The target is the divalent-cation tolerance protein CutA from Alphaproteobacteria: MNEKLKFFYTTCQNLTEARKLSEVLVKKKIAVCINIIKNIESLYLEKGKIHRSLEVGLIIKTFENKKRIEKSINYYHSYEIPFIAEIKIGDVGKKYLDWAKVSIK

The starting design is a minibinder of 69 residues: DDHRLLRTVLLRDGDDEVRLRVYREDEGYLAKVYIRGRPRESFNFFLPEKYSMRAAVRFALREYRRRKN

The two are predicted to dock like this:
């Protein structure tokens, strides 16, 4: 159920949990590759005050259909209600795309 | 989708409301520990299949208590 390479973005509370999620998705060949982006500072309002937290971002590269990848990320995620969103991307370079297709076979 | 929920444990530990769910995986168990009101302290705990579901429960709860202290 794969046709084109997609990017999904999610955040985890720390590197340990980001690595656990990333490893299971790659080992099961659900994701081709995951970029782990450390030291993301998240700002938001809570009770009228600015709150800051450190998170770790994941860019998840996959050929899985949208419904299946969202289910997998959600299931393996350590947050109960994680942010998960597709990042729409344009054409992927042919050399990388060819490698990625072989990697999940 | 092949992940089978085996056990749910609900407990209250002081002000913590903790929900532990243990799932059967291909090669073991996934224990998901959710702490209400402290979601950033929630975590996943993997245990190999040479152990049991009851061991997954015990080890996940032990880790929760260790982190709380």
């Amino acid at each position: 159920m794969n046709e084109k390479l997609k990017f999904f973005y999610t955040t985890c509370q720390n590197l340990t949990e980001a690595r656990k999620l990333s490893e299971v998705l790659v080992k099961k060949k659900i994701a081709v590759c995951i970029n782990i982006i450390k030291n993301i500072e998240s700002l938001y309002l809570e009770k009228g005050k600015i709150h800051r937290s450190l998170e770790v971002g994941l860019i998840i590269k996959t050929f899985e259909n949208k419904k299946r990848i969202e289910k997998s990320i959600n299931y393996y995620h350590s947050y109960e209600i994680p942010f998960i969103a597709e990042i729409k991307i344009g054409d992927v370079g042919k050399k990388y795309l060819d490698w990625a297709k072989v990697s999940i076979k | 989708d092949d992940h089978r929920l085996l056990r749910t444990v609900l407990l209250r530990d002081g002000d913590d409301e903790v929900r532990l769910r243990v799932y059967r995986e291909d090669e073991g168990y996934l224990a998901k520990v959710y702490i209400r009101g402290r979601p950033r302290e929630s975590f996943n705990f993997f245990l190999p299949e040479k152990y049991s579901m009851r061991a997954a429960v015990r080890f996940a709860l032990r880790e929760y208590r260790r982190r709380k202290n």

The site on the target includes the helical residues E17, K20, V24, K28 and N74 to Y76, a strand from S53 to E55, and loops bearing Q13 and H77 to E80. The starting binder sets a four-stranded sheet and its loops against this surface, with several side chains gathered around the target's Y75 and Y76. All structures and effects described here come from computation, not from experiment.

## Candidate 1: positions 30 and 40

The edits are L to F at position 30 and R to K at position 40. The binder's L30, on strand 3, packs against the target's Y75 and Y76, while R40, in a loop, rests on the target's Q13.

The predicted effect is neutral, and the starting design remains the running best. F30 keeps the tyrosine contacts, and K40 adds a backbone hydrogen bond to Q13 and packing on the target's Y79. Losses elsewhere, including the salt bridge from binder D26 to target K28, may offset these gains.

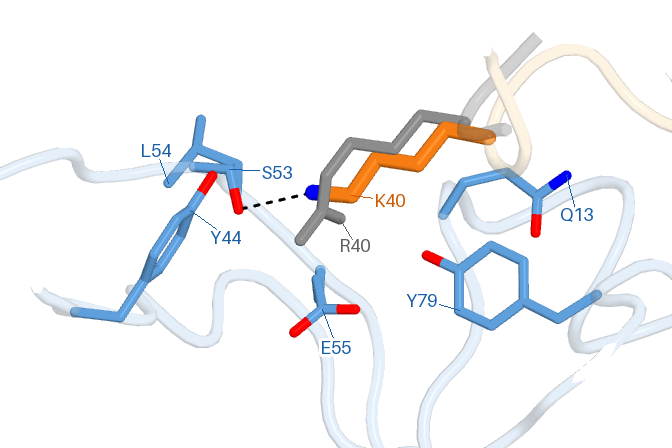
R to K at position 40 near the target's Q13, L54 and Y79, with the old side chain gray, the new one orange and target residues blue. The close-ups each come from a single predicted structure, whose polar contacts are dashed; the description keeps to bonds found in a majority of the models.

## Candidate 2: positions 25 and 43

This candidate changes E to S at position 25 and F to M at position 43. The binder's loop residue E25 hydrogen-bonds to the target's Y75 and Y76, whereas F43, on strand 4, only grazes the target's E17 and S78.

It ranks lower and is dropped. No reliable binding arrangement emerges. Serine may be too short to reach the tyrosines, but the loss of F43 could also matter.

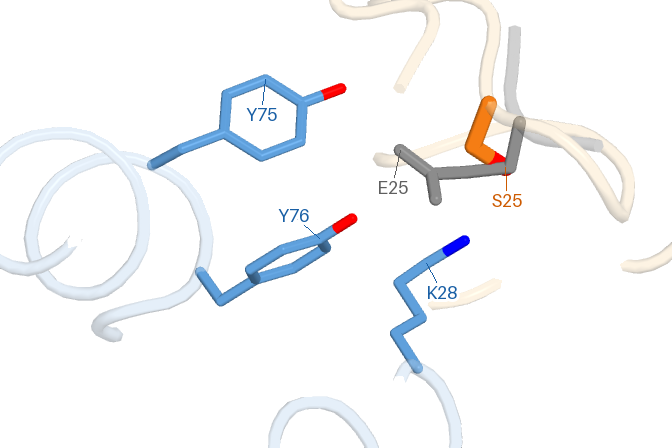
E to S at position 25, with the target's K28, Y75 and Y76.

## Candidate 3: positions 36 and 44

Here the edits are R to P at position 36 and N to V at position 44. The binder's R36 lies in a loop without lasting target contact. N44, on strand 4, makes backbone hydrogen bonds to the target's E17 and K20, bonds to the backbone of Y76 and packs on S78.

The pair is predicted to stabilize the complex and becomes the running best. V44 gives up the bond to Y76, keeps the other contacts and adds packing on K20, while the binder's F46 shifts from K20 to Y76. Valine suits a strand, and proline may stiffen the loop without touching the target, so either edit could be responsible.

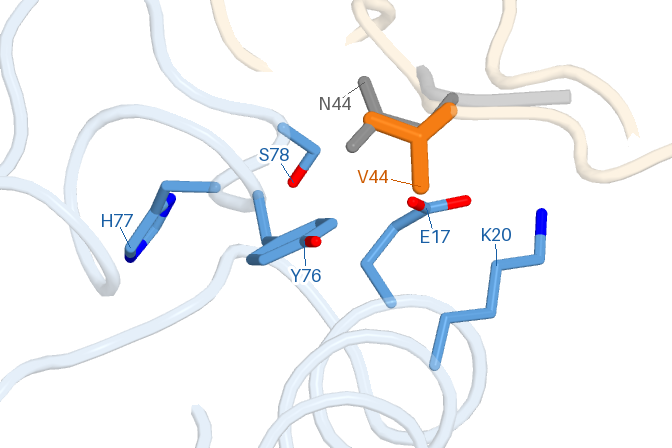
N to V at position 44, with the target's E17, K20, Y76 and S78.

## Candidate 4: positions 25 and 46

The edits are E to K at position 25 and F to L at position 46. In the running best, E25 forms a salt bridge with the target's K28 alongside its tyrosine bonds. F46, on strand 4, packs against the target's V24 and Y76.

This is computed to be strongly unfavorable, with no dependable placement of the binder, and is discarded. Lysine would put a positive charge beside K28, and leucine offers less surface than a ring, but these effects cannot be separated.

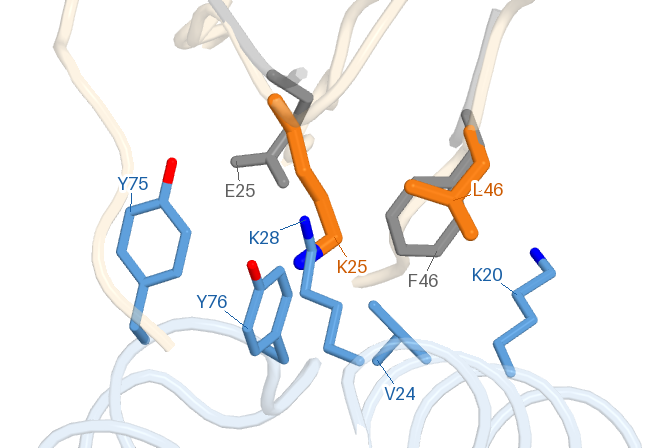
E to K at position 25 and F to L at position 46, laid onto the earlier design's pose near the target's V24, K28, Y75 and Y76.

## Candidate 5: positions 21 and 40

This candidate combines R to L at position 21 with R to K at position 40. The binder's R21, on strand 2, has no persistent target contact. R40 now packs on the target's Q13 and hydrogen-bonds to Y79 and the backbones of Q13 and L54.

The edits are expected to enhance affinity, and both are carried forward. L21 also stays clear of the target, and K40 retains only the Q13 packing and the L54 bond. The binder's Y34 gains a hydrogen bond to the backbone of target H77, but the contacts do not clearly explain the improvement.

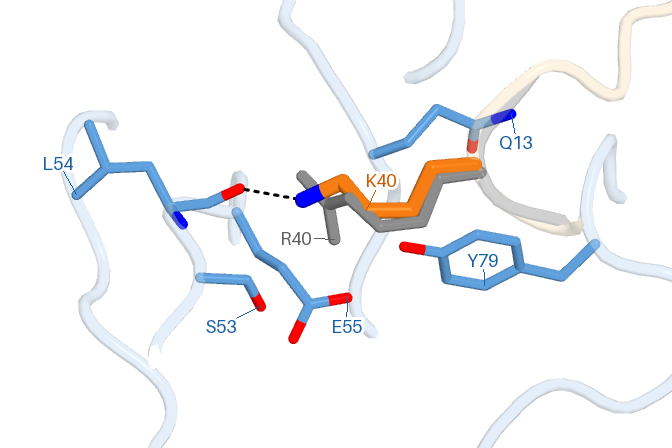
R to K at position 40, with the target's Q13, L54 and Y79.

## Candidate 6: position 32

The edit is K to E at position 32, on strand 3. The binder's K32 packs on the target's Y75 and hydrogen-bonds to its backbone.

The candidate ranks far lower and is rejected, with its position on the target left uncertain. Lysine can donate a hydrogen bond to a backbone carbonyl at the end of a helix. Glutamate cannot, and its negative charge is probably repelled there.

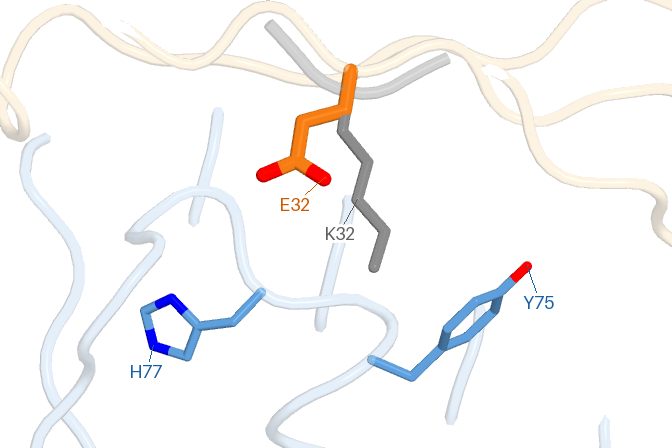
K to E at position 32, laid onto the earlier design's pose beside the target's Y75 and H77.

## Candidate 7: position 30

The edit is L to F at position 30, this time alone. The binder's L30 still lies against the target's Y75 and Y76.

The predicted effect is positive, giving a new running best. F30 touches the same tyrosines, and its broad ring probably fits them more closely, although binder E25 stops packing on Y75. In candidate 1 this edit came with another, on a different background, and the pair brought no gain.

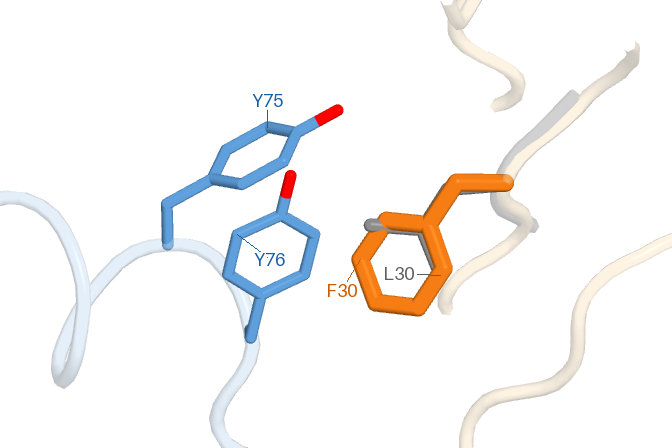
L to F at position 30, with the target's Y75 and Y76.

## Candidate 8: positions 23 and 46

The edits are Y to M at position 23 and F to M at position 46. The binder's Y23, on strand 2, packs on the target's Y75, and F46 covers V24 and Y76.

The pair is predicted to destabilize the complex severely and is not kept. No trustworthy pose is found. Flexible methionines may be poor substitutes for flat, rigid rings, though either edit could dominate.

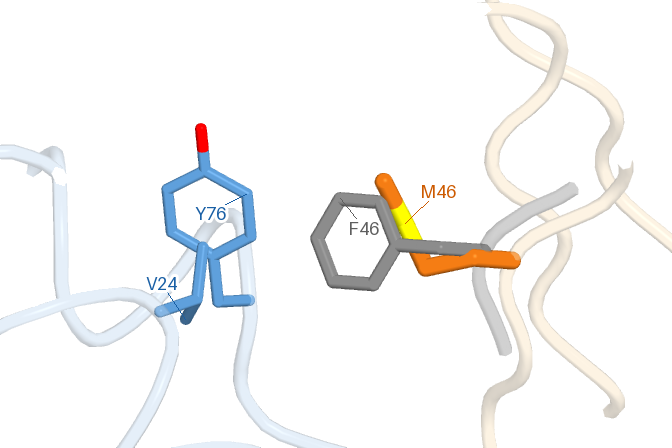
F to M at position 46, with the target's V24 and Y76.

## Candidate 9: positions 3 and 46

This candidate changes H to M at position 3 and F to I at position 46. The binder's H3, in a loop, sits against the target's Y75 and Y76, and F46 against V24 and Y76.

Affinity is expected to fall sharply, so the running best stands. M3 preserves both contacts, but I46 loses Y76 and only brushes V24. That suggests isoleucine cannot span the patch, although the edit is not isolated.

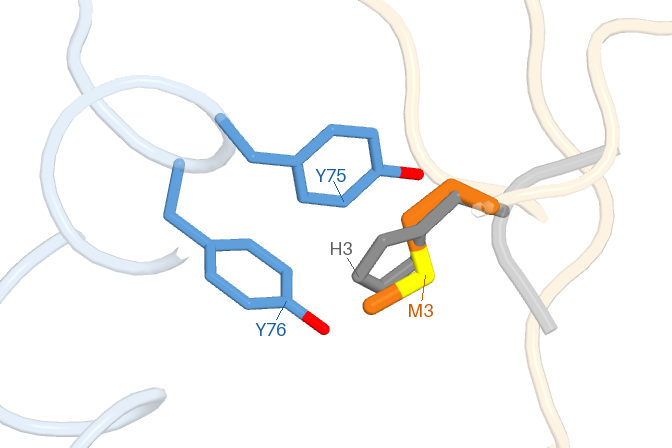
H to M at position 3, with the target's Y75 and Y76.

## Candidate 10: positions 19 and 46

The edits are R to D at position 19 and F to R at position 46. The binder's R19, on strand 2, forms a salt bridge with the target's E80, while F46 supplies nonpolar packing on V24 and Y76.

The predicted effect is strongly negative, the complex cannot be modelled with confidence, and neither edit is kept. Both plausibly hurt: aspartate would face a like charge at E80, and arginine would bring charge onto a nonpolar patch near the target's K20.

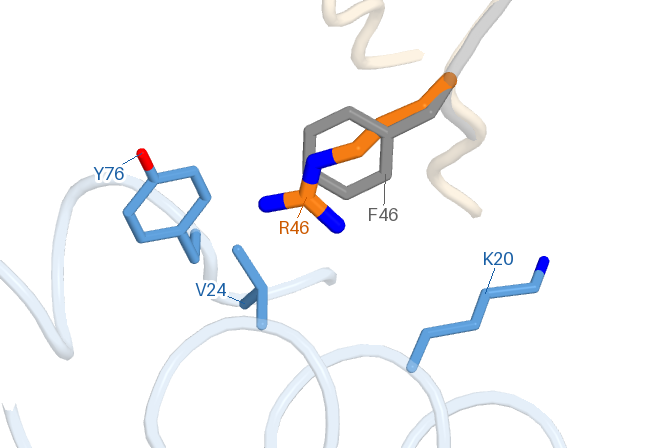
F to R at position 46, laid onto the earlier design's pose near the target's K20, V24 and Y76.

## Candidate 11: positions 30 and 44

Here the edits are F to V at position 30 and V to P at position 44. The binder's F30 packs on the target's Y75 and Y76. V44 bonds through its backbone to the target's E17 and K20 and packs on K20 and S78.

The candidate ranks far lower and is set aside, with no convincing docked structure. Proline lacks a backbone NH and tends to disrupt strands, while valine may be too small to reach the tyrosines.

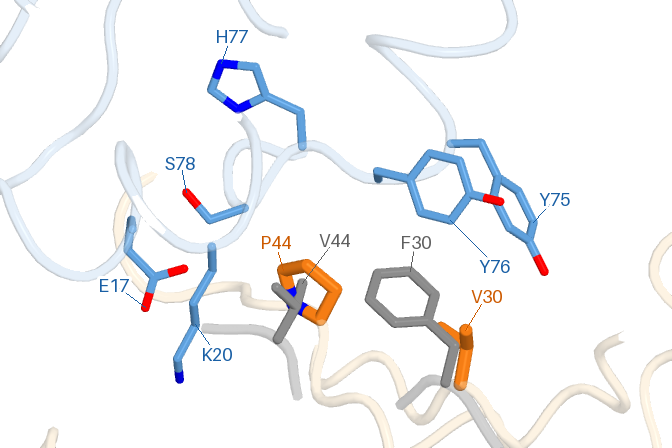
V to P at position 44 and F to V at position 30, with the target's E17, K20, Y75 and Y76.

## Candidate 12: position 40

The edit is K to R at position 40. The binder's K40 packs on the target's Q13 and S53 and hydrogen-bonds to the backbone of L54.

The ranking is essentially unchanged, and K40 stays. R40 loses the S53 packing but bonds to the backbones of both Q13 and L54. Either long, positive side chain seems to serve, which hints that the gain in candidate 5 owed more to L21.

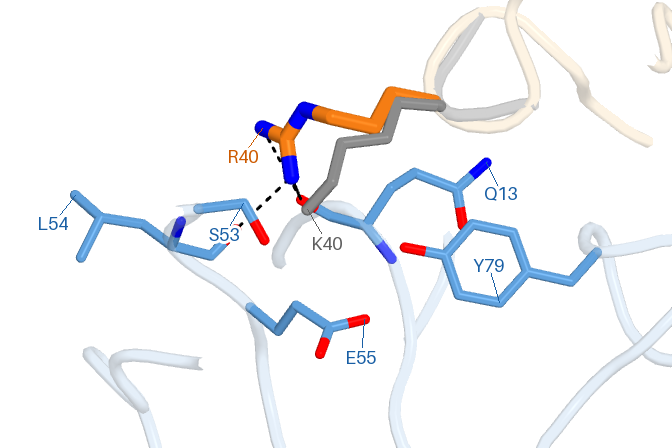
K to R at position 40, with the target's Q13, S53 and L54.

## Candidate 13: positions 23 and 44

The edits are Y to R at position 23 and V to I at position 44. The binder's Y23 leans on the target's Y75, and V44 on K20 and S78.

This is computed to be highly unfavorable and is dropped. I44 keeps valine's contacts, while R23 replaces packing on Y75 with a hydrogen bond. The binder's H3 and E25 also lose contacts with Y75. Disturbed packing around that tyrosine is a plausible cause, though isoleucine's extra bulk may contribute.

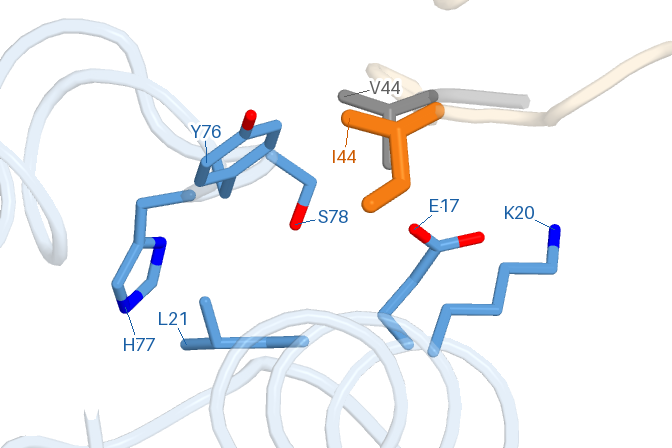
V to I at position 44, with the target's E17, K20 and S78.

## Candidate 14: position 34

The edit is Y to M at position 34, on strand 3. The binder's Y34 hydrogen-bonds to the backbone of target H77 and packs on Y79 and E80.

The edit is expected to reduce affinity, so Y34 stays. M34 packs along the target's S78 to E80 but has no hydroxyl for H77. The binder's K32 picks up bonds to the backbones of N74 and H77 while losing its Y75 packing, which apparently does not compensate.

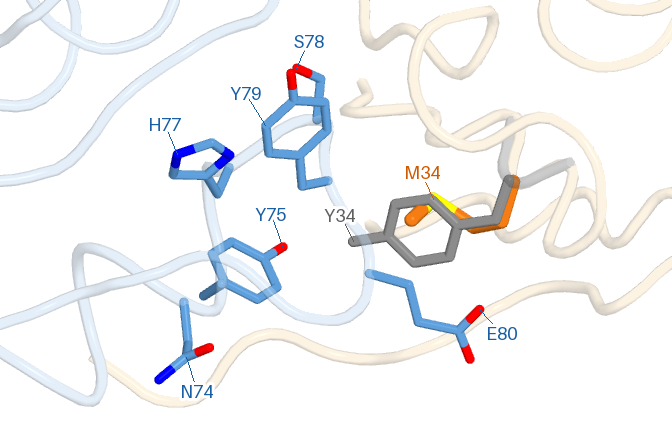
Y to M at position 34, with the target's H77, S78, Y79 and E80.

## Candidate 15: positions 40 and 44

This candidate pairs K to R at position 40 with V to A at position 44. The binder's K40 touches the target's Q13, S53 and L54, and V44 packs on K20 and S78.

The complex is predicted to be greatly destabilized, and the running best holds. R40 adds hydrogen bonds and a salt bridge with the target's E55, but A44 loses the K20 packing and binder Y34 loses its bond to H77. Since arginine alone was neutral, the small alanine is the likelier cause.

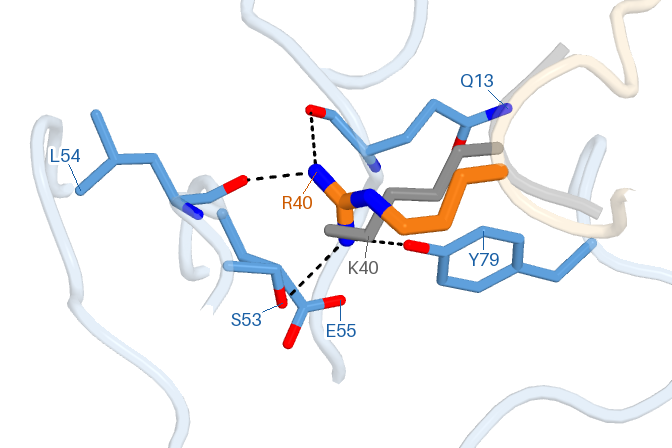
K to R at position 40, with the target's Q13, S53, L54, E55 and Y79.

## Candidate 16: position 44

The edit is V to Y at position 44, where the binder's valine sits against the target's K20 and S78 and its backbone bonds to E17 and K20.

The candidate ranks much lower and is discarded. Y44 reaches further, to the target's Y76 and H77, but the backbone bond to E17 disappears. The binder's E25 loses its links to K28 and Y76, and Y34 its bond to H77. The large ring probably pushes the surfaces out of alignment.

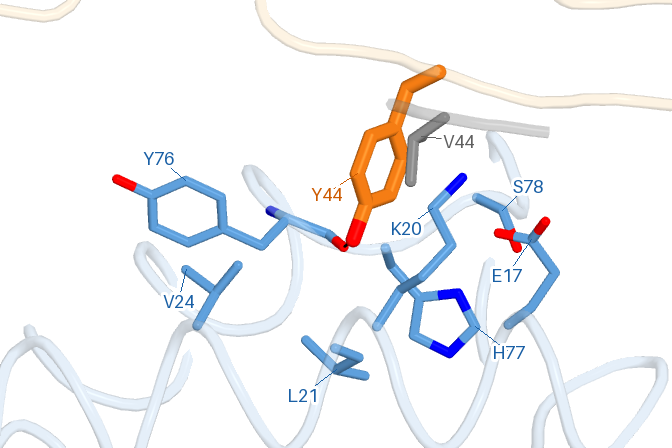
V to Y at position 44, with the target's E17, K20, Y76, H77 and S78.

## Candidate 17: position 40

The edit is K to I at position 40. The binder's lysine lies along the target's Q13 and S53 and bonds to the backbone of L54.

The predicted effect is large and negative, so K40 is retained. I40 touches only Q13, and binder Y34 loses its H77 bond, although binder R67 gains a salt bridge with target E17. Isoleucine likely lacks the reach and hydrogen-bond donor that lysine and arginine share.

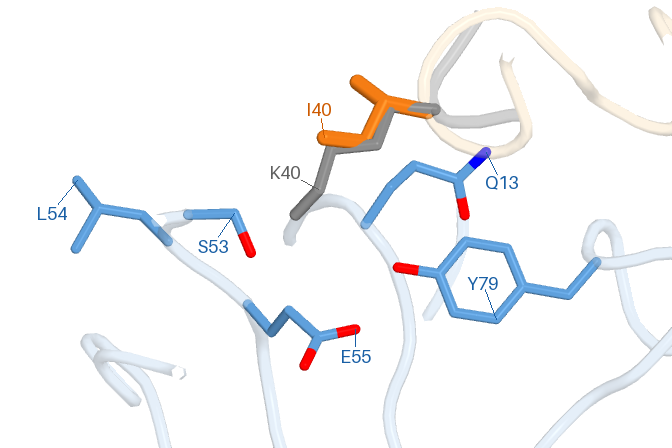
K to I at position 40, with the target's Q13, S53 and L54.

## Candidate 18: position 44

The edit is V to Q at position 44. The binder's V44 combines backbone bonds to the target's E17 and K20 with packing on K20 and S78.

This is computed to be very unfavorable and is not adopted. Q44 bonds to the backbone of target Y76, as the original asparagine did, but loses the E17 bond and the K20 packing. Binder Y34 also loses its bond to H77. A longer, polar side chain seems to fit this spot less well than compact valine.

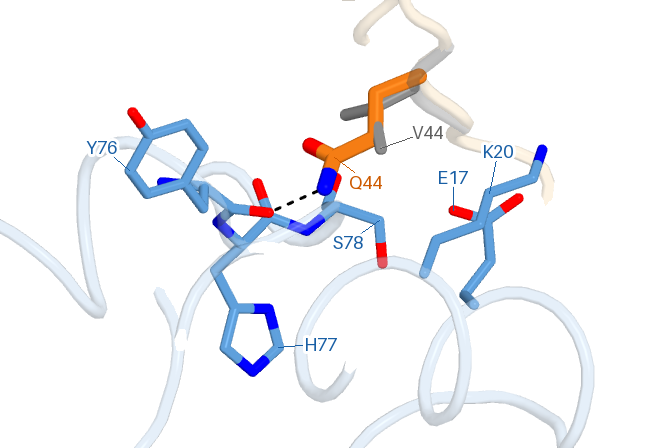
V to Q at position 44, with the target's E17, K20, Y76 and S78.

## The resulting design

The overall best is candidate 7: DDHRLLRTVLLRDGDDEVRLLVYREDEGYFAKVYIPGRPKESFVFFLPEKYSMRAAVRFALREYRRRKN

It carries R to L at position 21, L to F at position 30, R to P at position 36, R to K at position 40 and N to V at position 44. It ranks far higher than the start, and its interface is predicted with confidence.

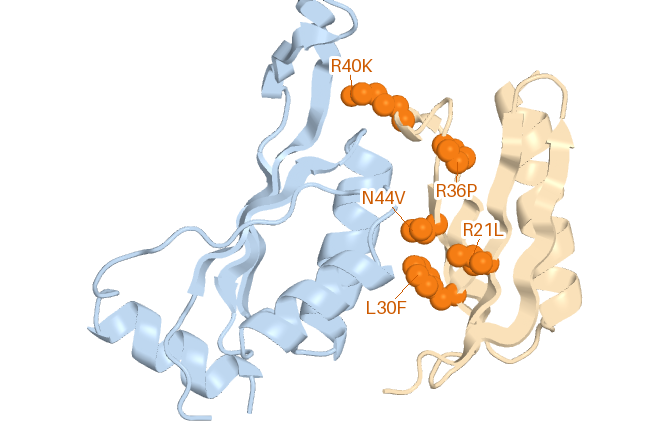
The whole final complex, with the target pale blue, the binder pale orange and the side chains that differ from the start as orange spheres.

## What this target wants

The predictions favor a binder that surrounds the target's Y75 and Y76 with rings, supplied here by H3, Y23, F30 and F46. Phenylalanine outranks leucine at position 30. Every replacement of F46, which also covers the target's V24, ranks far lower, though each came with a second edit.

Around this patch, the predictions favor lysine at binder position 32 for the Y75 backbone, tyrosine at 34 for the H77 backbone, and lysine or arginine at 40 to reach L54. Position 44 does best with compact valine, packing on K20 and S78 while its backbone bonds to E17 and K20. Paired edits give weaker support for keeping the binder's E25 opposite K28 and R19 opposite E80.

The changes to avoid, according to the predictions, are reversing these charges, removing the rings, placing a short nonpolar residue at 40, and making position 44 tiny, bulky or long and polar. Extra contacts at one position are of little use when the rest of the interface loses its fit.